# Fitting a nanobody to RuvA

The surface covered by this nanobody is a mostly helical patch of RuvA, a Holliday junction branch migration subunit, here from Bacteroidota. Nothing has been assayed: all structures and effects on binding are model predictions.

Target sequence: MFAYIDGKLVFKCAAYVIIEAGGVGYHINISIHTYAKLPETENCKLYVWQHIKEDAHTLYGFADEGERRVFLHLISVSGIGPGTGRMILSSITPDEIQVAIVKGDVPLIQKIKGIGPKTAQRMILELQDKLKKEGIETLSSLPQYNTIKNEALSALVMLGFAKNVAEKALDNVYKRETGDLSVEQLIKFALKSL

Starting nanobody: QVQLQESGGGLVQPGGSLRLSCAASGSISDLNYMGWYRQPPGKQREWVAYILATGSTLYADSVKGRFAISRDNAKNTVYLQMNDLKPEDTAVYYCNALDGDDESWGQGTQVTVSS

Here is the predicted structure of the unmutated complex.
């Protein structure tokens, strides 16, 4: 029904936002991931999914279509409802849960409160092949992240560093630096620790 | 509901560093996330950083590259390393945690960045 809501962000907290559009205030449940990506400006566009029940209409909001797609995958799993899907995305990032599922990483998935070994295994069983077909292998498989990190890694390997050492150095740069890093900046920062 | 106690605030010059600590009354490994908020003078409380159950970290744009959140599960403690501090980082810093539907807040610690 609704694809997105685009309007004035009149209230926000970690659990929900209110977006005013056309004189209507929409209460939209969000994950911590969406919360962290909310704009600093008053204008906000969230992609939504509407959960319609006989006695309730509930909106769930997402920072982009990718996050919504991951959420819809998660709630398609037997035993995972929308509330659990939002809780999962408040315990692990959308990119990391996709990689964890593709890799079959039951121990990582079980760190999510309320997700036991049976549910984690079911998530892998039902979603692994779908996500592999979408091209999900690692965090570095995402288009923007993949291109920038892989170019920096290739450059470091061409400079004579072992692949595993160079990859660790780049991962450490991402842990301590924020913002959009260029390939050249990644190489420079990584070389400081090599 | 877990109880949270911040420490490590103080007065520091611009460009300086501080490390905040948040001690929890119980195990932090079972929490959905822990994080930090701050309230600048005369302003509303704003989010700073989260560390998620899986160890992933999230940062507000204003602190990316300068602040680092971490945790020590054995000590039930979360840290905020604040580097390259600026006058606009002056605020009361609050620790925050989520355990299911139960949200917990610390009492706050004052950070003042002034020459």
């Amino acid at each position: 029904m609704f694809a997105y809501i685009d309007g004035k962000l009149v209230f926000k907290c970690a659990a929900y936002v209110i977006i005013e559009a056309g004189g209507v205030g929409y209460h939209i449940n969000i994950s911590i991931h969406t919360y962290a990506k909310l704009p600093e400006t008053e204008n906000c566009k969230l992609y939504v999914w509407q959960h319609i029940k006989e006695d309730a209409h509930t909106l769930y909001g997402f920072a982009d279509e990718g996050e919504r797609r991951v959420f819809l995958h998660l709630i398609s799993v037997s035993g995972i409802g929308p509330g659990t899907g939002r809780m999962i995305l408040s315990s692990i990032t959308p990119d990391e849960i996709q990689v964890a599922i593709v890799k079959g990483d039951v121990p990582l998935i079980q760190k999510i409160k309320g997700i036991g070994p049976k549910t984690a295994q079911r998530m892998i069983l039902e979603l692994q092949d779908k996500l592999k077909k979408e091209g999900i292998e690692t965090l570095s498989s995402l288009p923007q992240y993949n291109t920038i990190k892989n170019e920096a890694l290739s450059a470091l390997v061409m400079l004579g560093f072992a692949k595993n050492v160079a990859e660790k150095a780049l991962d450490n740069v991402y842990k301590r630096e924020t913002g959009d890093l260029s390939v050249e900046q990644l190489i420079k920062f990584a070389l400081k620790s090599l | 509901q877990v109880q949270l106690q911040e420490s490590g605030g103080g007065l520091v010059q611009p460009g300086g560093s501080l490390r905040l600590s948040c001690a929890a009354s119980g195990s932090i490994s079972d929490l959905n996330y822990m994080g930090w908020y701050r309230q600048p003078p005369g302003k509303q409380r704003e989010w700073v950083a989260y560390i998620l159950a899986t160890g992933s970290t999230l940062y507000a744009d204003s602190v990316k590259g300068r602040f680092a959140i971490s945790r020590d599960n054995a000590k039930n403690t979360v840290y905020l390393q604040m580097n390259d501090l600026k006058p606009e980082d002056t605020a009361v810093y609050y620790c925050n945690a989520l355990d299911g539907d139960d949200e917990s807040w610390g009492q706050g610690t004052q950070v003042t960045v002034s020459s």

Numbering is sequential along each chain, without an antibody scheme. Initially, the binder's Y33, W47, Y50 and L58 cover target I32, Y35 and A36. Its CDR2 loop meets target S91, I92, E96 and L108, and its D99 pairs with target K113. Each candidate is made from the best design so far, called the reference.

## T54R

Q: What happens when T54 in CDR2 becomes arginine?

A: The result is a large predicted loss. Threonine hydrogen-bonds to the backbone of target S91 and packs against I92 and L108. With arginine, no reliable pose emerges, perhaps because a long, charged side chain fits this partly hydrophobic spot badly.

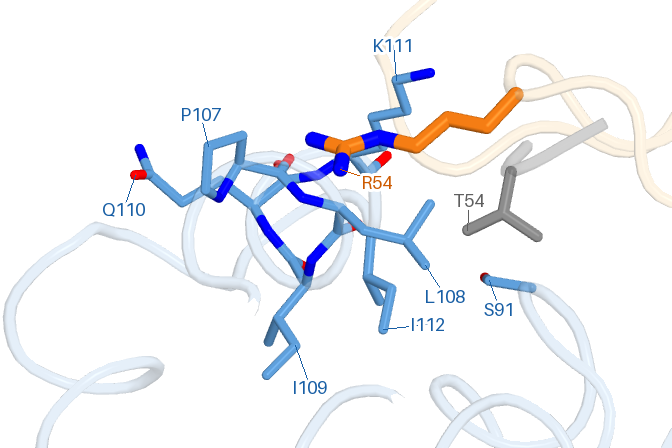
T54R overlaid on the reference pose near target S91, L108 and K111, with the old side chain gray, the new one orange and target residues blue. In every panel, a dashed line is a polar contact in that particular model; the discussion ignores those that don't recur across predictions.

## A53I

Q: How does isoleucine compare with alanine at CDR2 position 53?

A: It is predicted to stabilize the complex. Alanine touches only target S91, while isoleucine also reaches I92, K111 and I112, probably burying more nonpolar surface. The binder repositions: I53 takes over the backbone hydrogen bond to S91 from T54, which now bonds to target E96. This candidate becomes the reference.

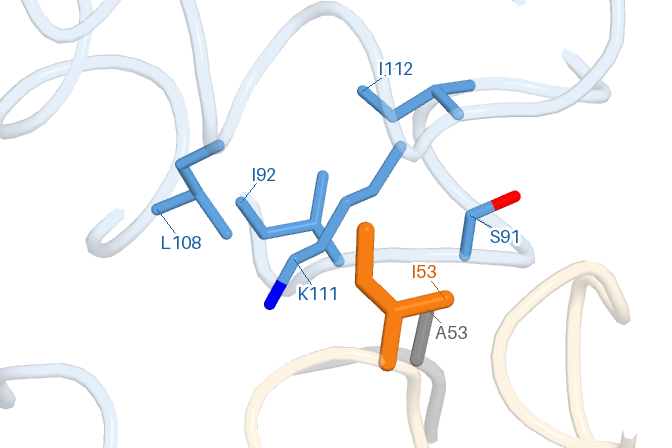
A53I, with both binders superposed, beside target S91, I92, K111 and I112.

## S56G

Q: What follows from removing the side chain of S56 in CDR2?

A: The candidate is a poorer predicted binder. Glycine lacks the hydroxyl that hydrogen-bonds to target E96, a likely cause. Binder I53 also loses contact with target I92.

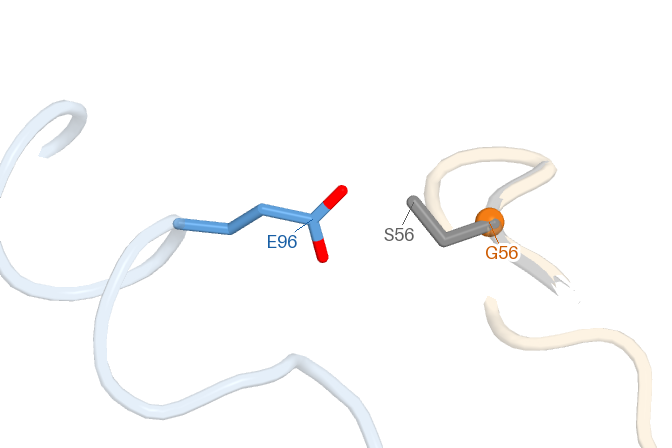
S56G beside target E96.

## S56R and Y59H

Q: How do S56R and Y59H, both in CDR2, fare together?

A: Weaker binding is expected. R56 lies against target T93 and E96, but forms no salt bridge to replace serine's hydrogen bond. H59 does not maintain tyrosine's contact with target M158. Either change could be responsible.

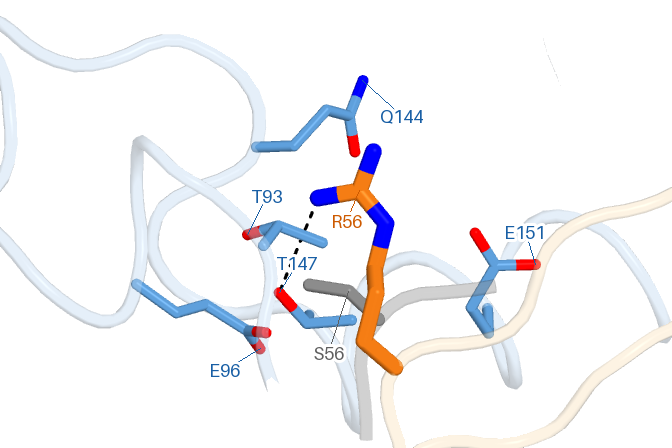
S56R near target T93 and E96.

## Y33F and G100Q

Q: What comes of pairing Y33F in CDR1 with G100Q in CDR3?

A: The pair is predicted to destabilize the complex. Without the hydroxyl, F33 keeps target I32 but loses S90. Q100, like glycine, merely grazes target K113. The binder shifts, drawing I53 off target I92 and I112, and the two mutations' effects cannot be separated.

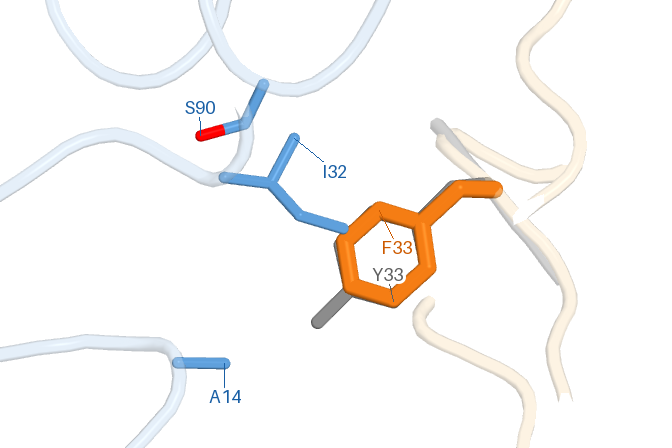
Y33F near target A14, I32 and S90.

## N32Y

Q: Does tyrosine suit CDR1 position 32?

A: It brings a predicted loss. Asparagine's hydrogen bond to target S91 gives way to tyrosine packing against K113. In the altered pose, binder L98 meets target M87 while I53 leaves target I92. The added packing apparently fails to repay what is lost.

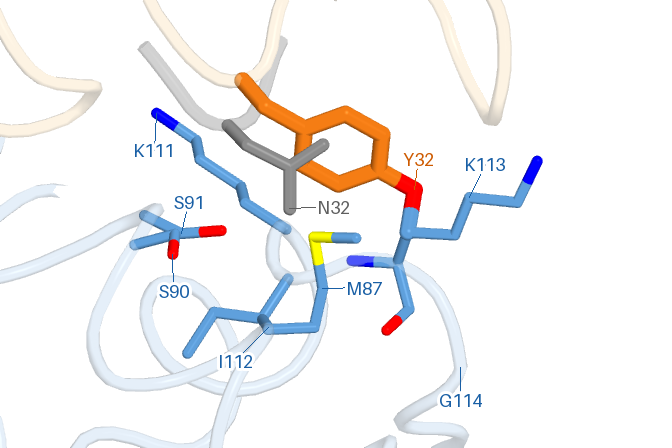
N32Y near target M87, S91 and K113.

## Y33R

Q: What does arginine do at CDR1 position 33?

A: This candidate is expected to be a weaker binder. R33 still touches target I32 and swaps tyrosine's packing on S90 for a hydrogen bond to its backbone. Binder L58 also reaches target I32. The contacts show no clear cause, though placing a charge beside isoleucine may be costly.

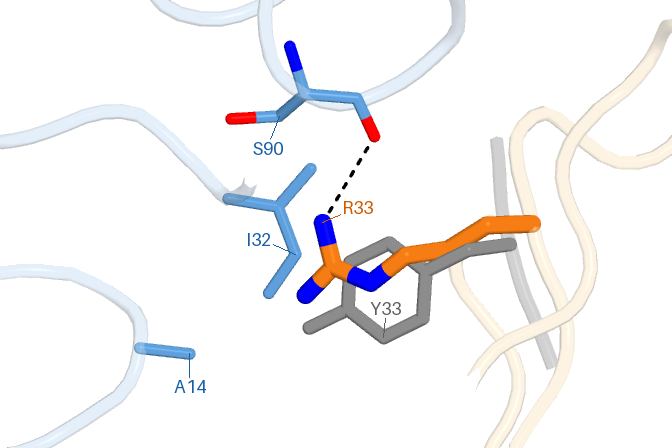
Y33R near target I32 and S90.

## L58M

Q: Can methionine stand in for L58 in CDR2?

A: The swap is predicted to destabilize the complex. Both side chains rest on target A36. However, binder Y50 moves from target Y35 to A36 and I53 loses target I92, while CDR3 gains contacts, including a salt bridge from D101 to target R86. Leucine's branched shape may support the surrounding packing better.

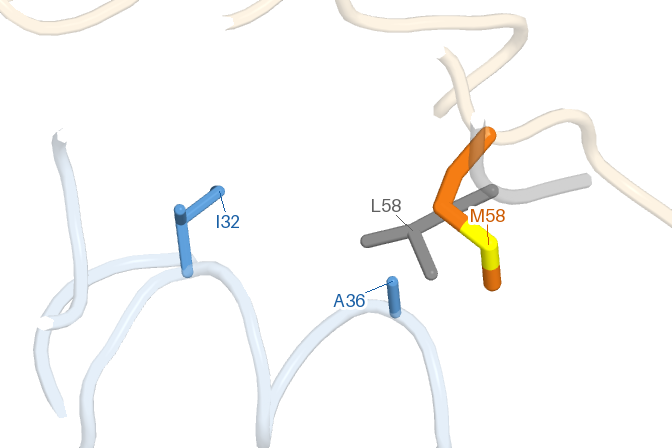
L58M beside target I32 and A36.

## L58S

Q: How does serine fare at the same CDR2 position?

A: The predicted loss is large. Serine hardly reaches target A36, the binder moves, and Y50 and I53 again lose target Y35 and I92, respectively. Together with methionine, this suggests that both nonpolar bulk and shape matter here.

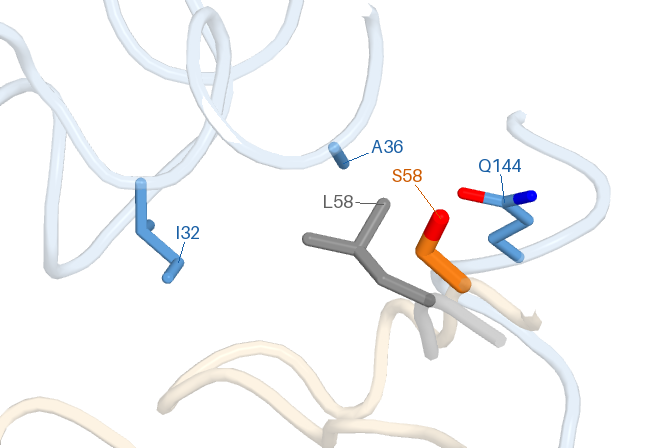
L58S beside target I32 and A36.

## N32I and Y50R

Q: What is the combined effect of N32I in CDR1 and Y50R in CDR2?

A: A much weaker binder is expected. The new isoleucine cannot keep asparagine's hydrogen bond to target S91 and only brushes S90. R50 retains tyrosine's contacts with target I32 and Y35 but brings a charge to them. As the pose changes, I53 loses much of its hold and binder E46 nears the like-charged target E40. Neither mutation can be singled out.

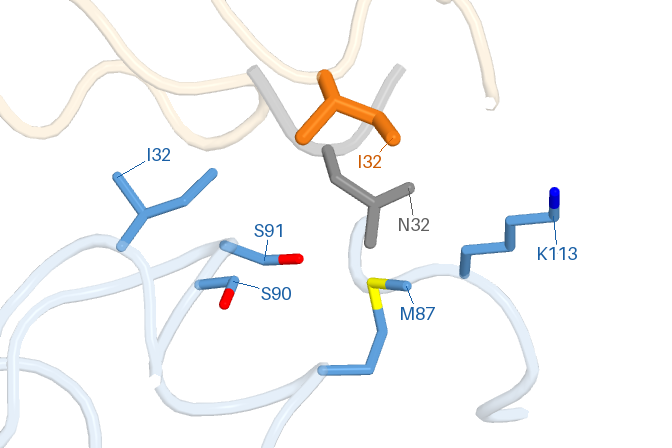
N32I near target S90, S91 and K113.

## Y33S and L52Q

Q: What results from Y33S in CDR1 with L52Q in CDR2?

A: They make a poorer predicted binder. Both new residues hydrogen-bond to the backbone of target S90, and Q52 keeps leucine's contacts with S91 and I92. But S33 gives up target I32, and the shifted I53 loses target I112. The polar gains, including binder D101 pairing with target R86, seem not to offset the lost hydrophobic contact.

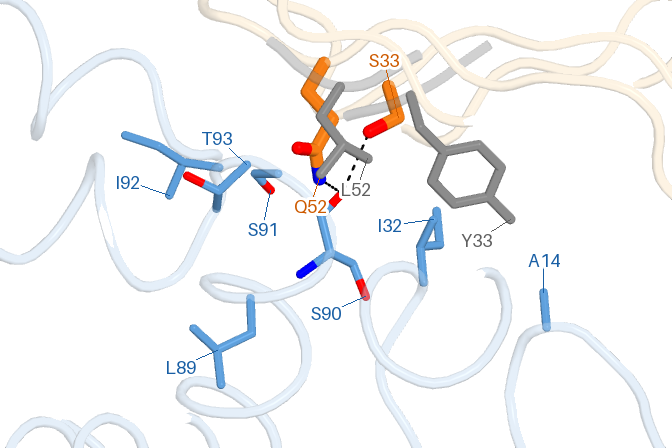
L52Q and Y33S near target I32, S90, S91 and I92.

## Y33F and T54N

Q: How does Y33F in CDR1 behave alongside T54N in CDR2?

A: The pair is predicted to destabilize the complex severely. In the reference, Y33 touches target I32 and S90, while T54 packs on I92 and L108 and bonds to E96. The candidate has no dependable pose, so contacts cannot explain the result or assign the blame.

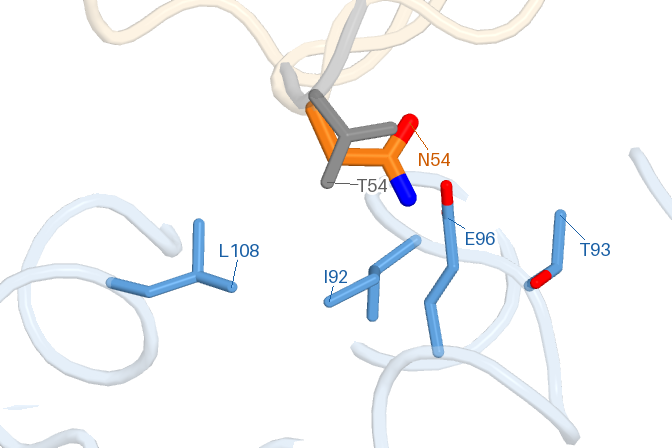
T54N overlaid on the reference pose near target I92, E96 and L108.

## T54Y

Q: What does an aromatic ring do at CDR2 position 54?

A: It yields a predicted loss. Y54 keeps target I92 and L108, adds K111 and I112, and hydrogen-bonds to the L108 backbone. Yet threonine's bond to target E96 disappears, and binder I53 loses target I92 and I112. The ring may simply take over its neighbor's space.

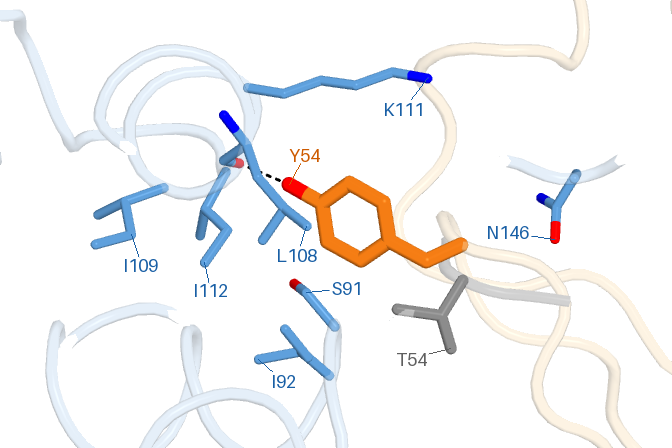
T54Y among target I92, L108, K111 and I112.

## L52I and D99P

Q: What happens with L52I in CDR2 and D99P in CDR3?

A: The candidate is a far poorer predicted binder, with no trustworthy pose. In the reference, L52 packs on target S91 and I92, and D99 forms a salt bridge with K113. Proline removes that charge and restricts the backbone, while isoleucine branches closer to the main chain. Either could contribute.

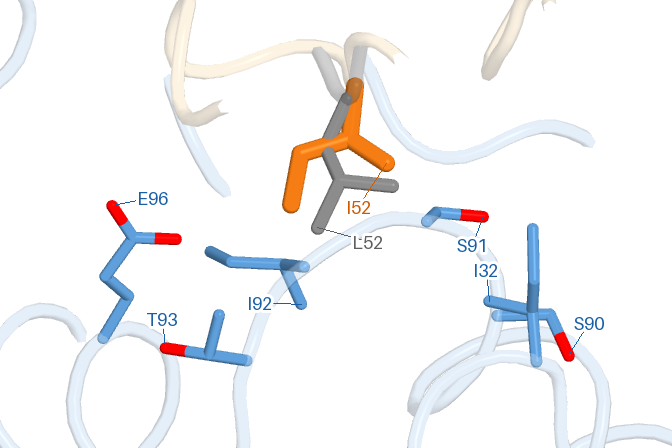
L52I overlaid on the reference pose near target S91 and I92.

## I53Y

Q: How does tyrosine compare with isoleucine at CDR2 position 53?

A: Predicted binding is essentially unchanged. Y53 keeps isoleucine's packing partners, adds target L108, and trades the backbone bond with S91 for a hydrogen bond to the L108 backbone. Binder T54 loses target L108, so gains and losses plausibly cancel. The reference keeps I53.

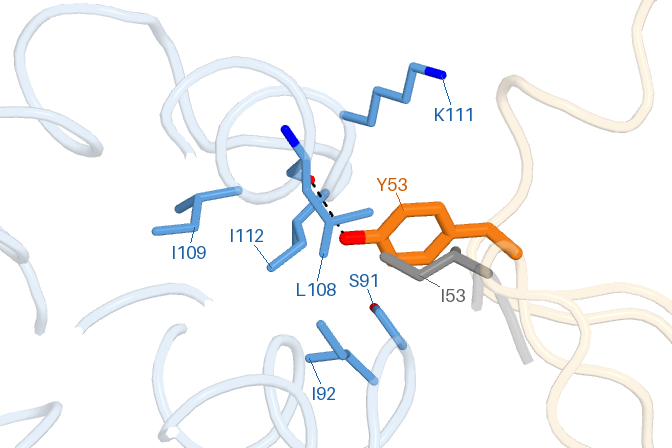
I53Y among target S91, I92, L108, K111 and I112.

## Y33V and I53Y

Q: What comes of combining Y33V in CDR1 with I53Y in CDR2?

A: The combination gives a predicted gain and becomes the reference. V33 keeps target I32 but releases S90, and Y53 makes the same contacts as when introduced alone. The binder resettles: N32 hydrogen-bonds to the backbones of target K111 and K113, and D101 pairs with target R86, while L52 loses target S91 and T54 loses L108. Since I53Y alone is neutral, Y33V appears to tip the balance in this background, perhaps by making room while staying hydrophobic. It is not tried alone.

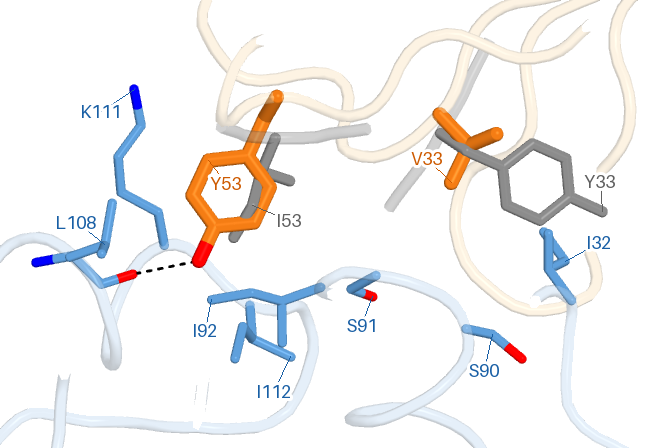
I53Y and Y33V near target I32, S90, L108 and I112.

## What this target wants

The best design carries Y33V and A53Y relative to the start. It is expected to be a much stronger binder, and its modelled interface is confident.

Final sequence: QVQLQESGGGLVQPGGSLRLSCAASGSISDLNVMGWYRQPPGKQREWVAYILYTGSTLYADSVKGRFAISRDNAKNTVYLQMNDLKPEDTAVYYCNALDGDDESWGQGTQVTVSS

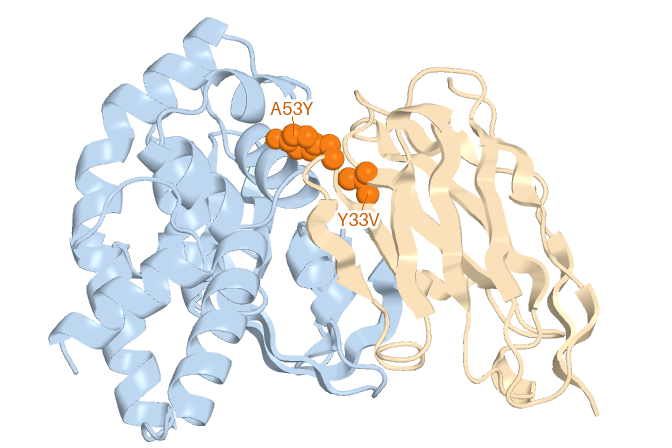
The final complex, with the target pale blue, the binder pale orange and side chains that differ from the start as orange spheres.

The predictions favor nonpolar cover for target I32, Y35 and A36, supplied by binder V33, W47, Y50 and L58. Binder position 53 suits a large hydrophobic or aromatic side chain against target I92 and I112, with L52 alongside.

Around this packing, they favor compact polar residues: binder T54 and S56 for target E96, and N32 for target S91 and the nearby backbone. Binder D99 and D101 complement target K113 and R86, although the R86 bridge also appears in poorer predicted binders.

The predictions argue against bulk at binder positions 32 and 54, arginine at 33, glycine at 56, and methionine or serine at 58. Extra contacts tend not to help when they displace existing ones, especially those of binder position 53.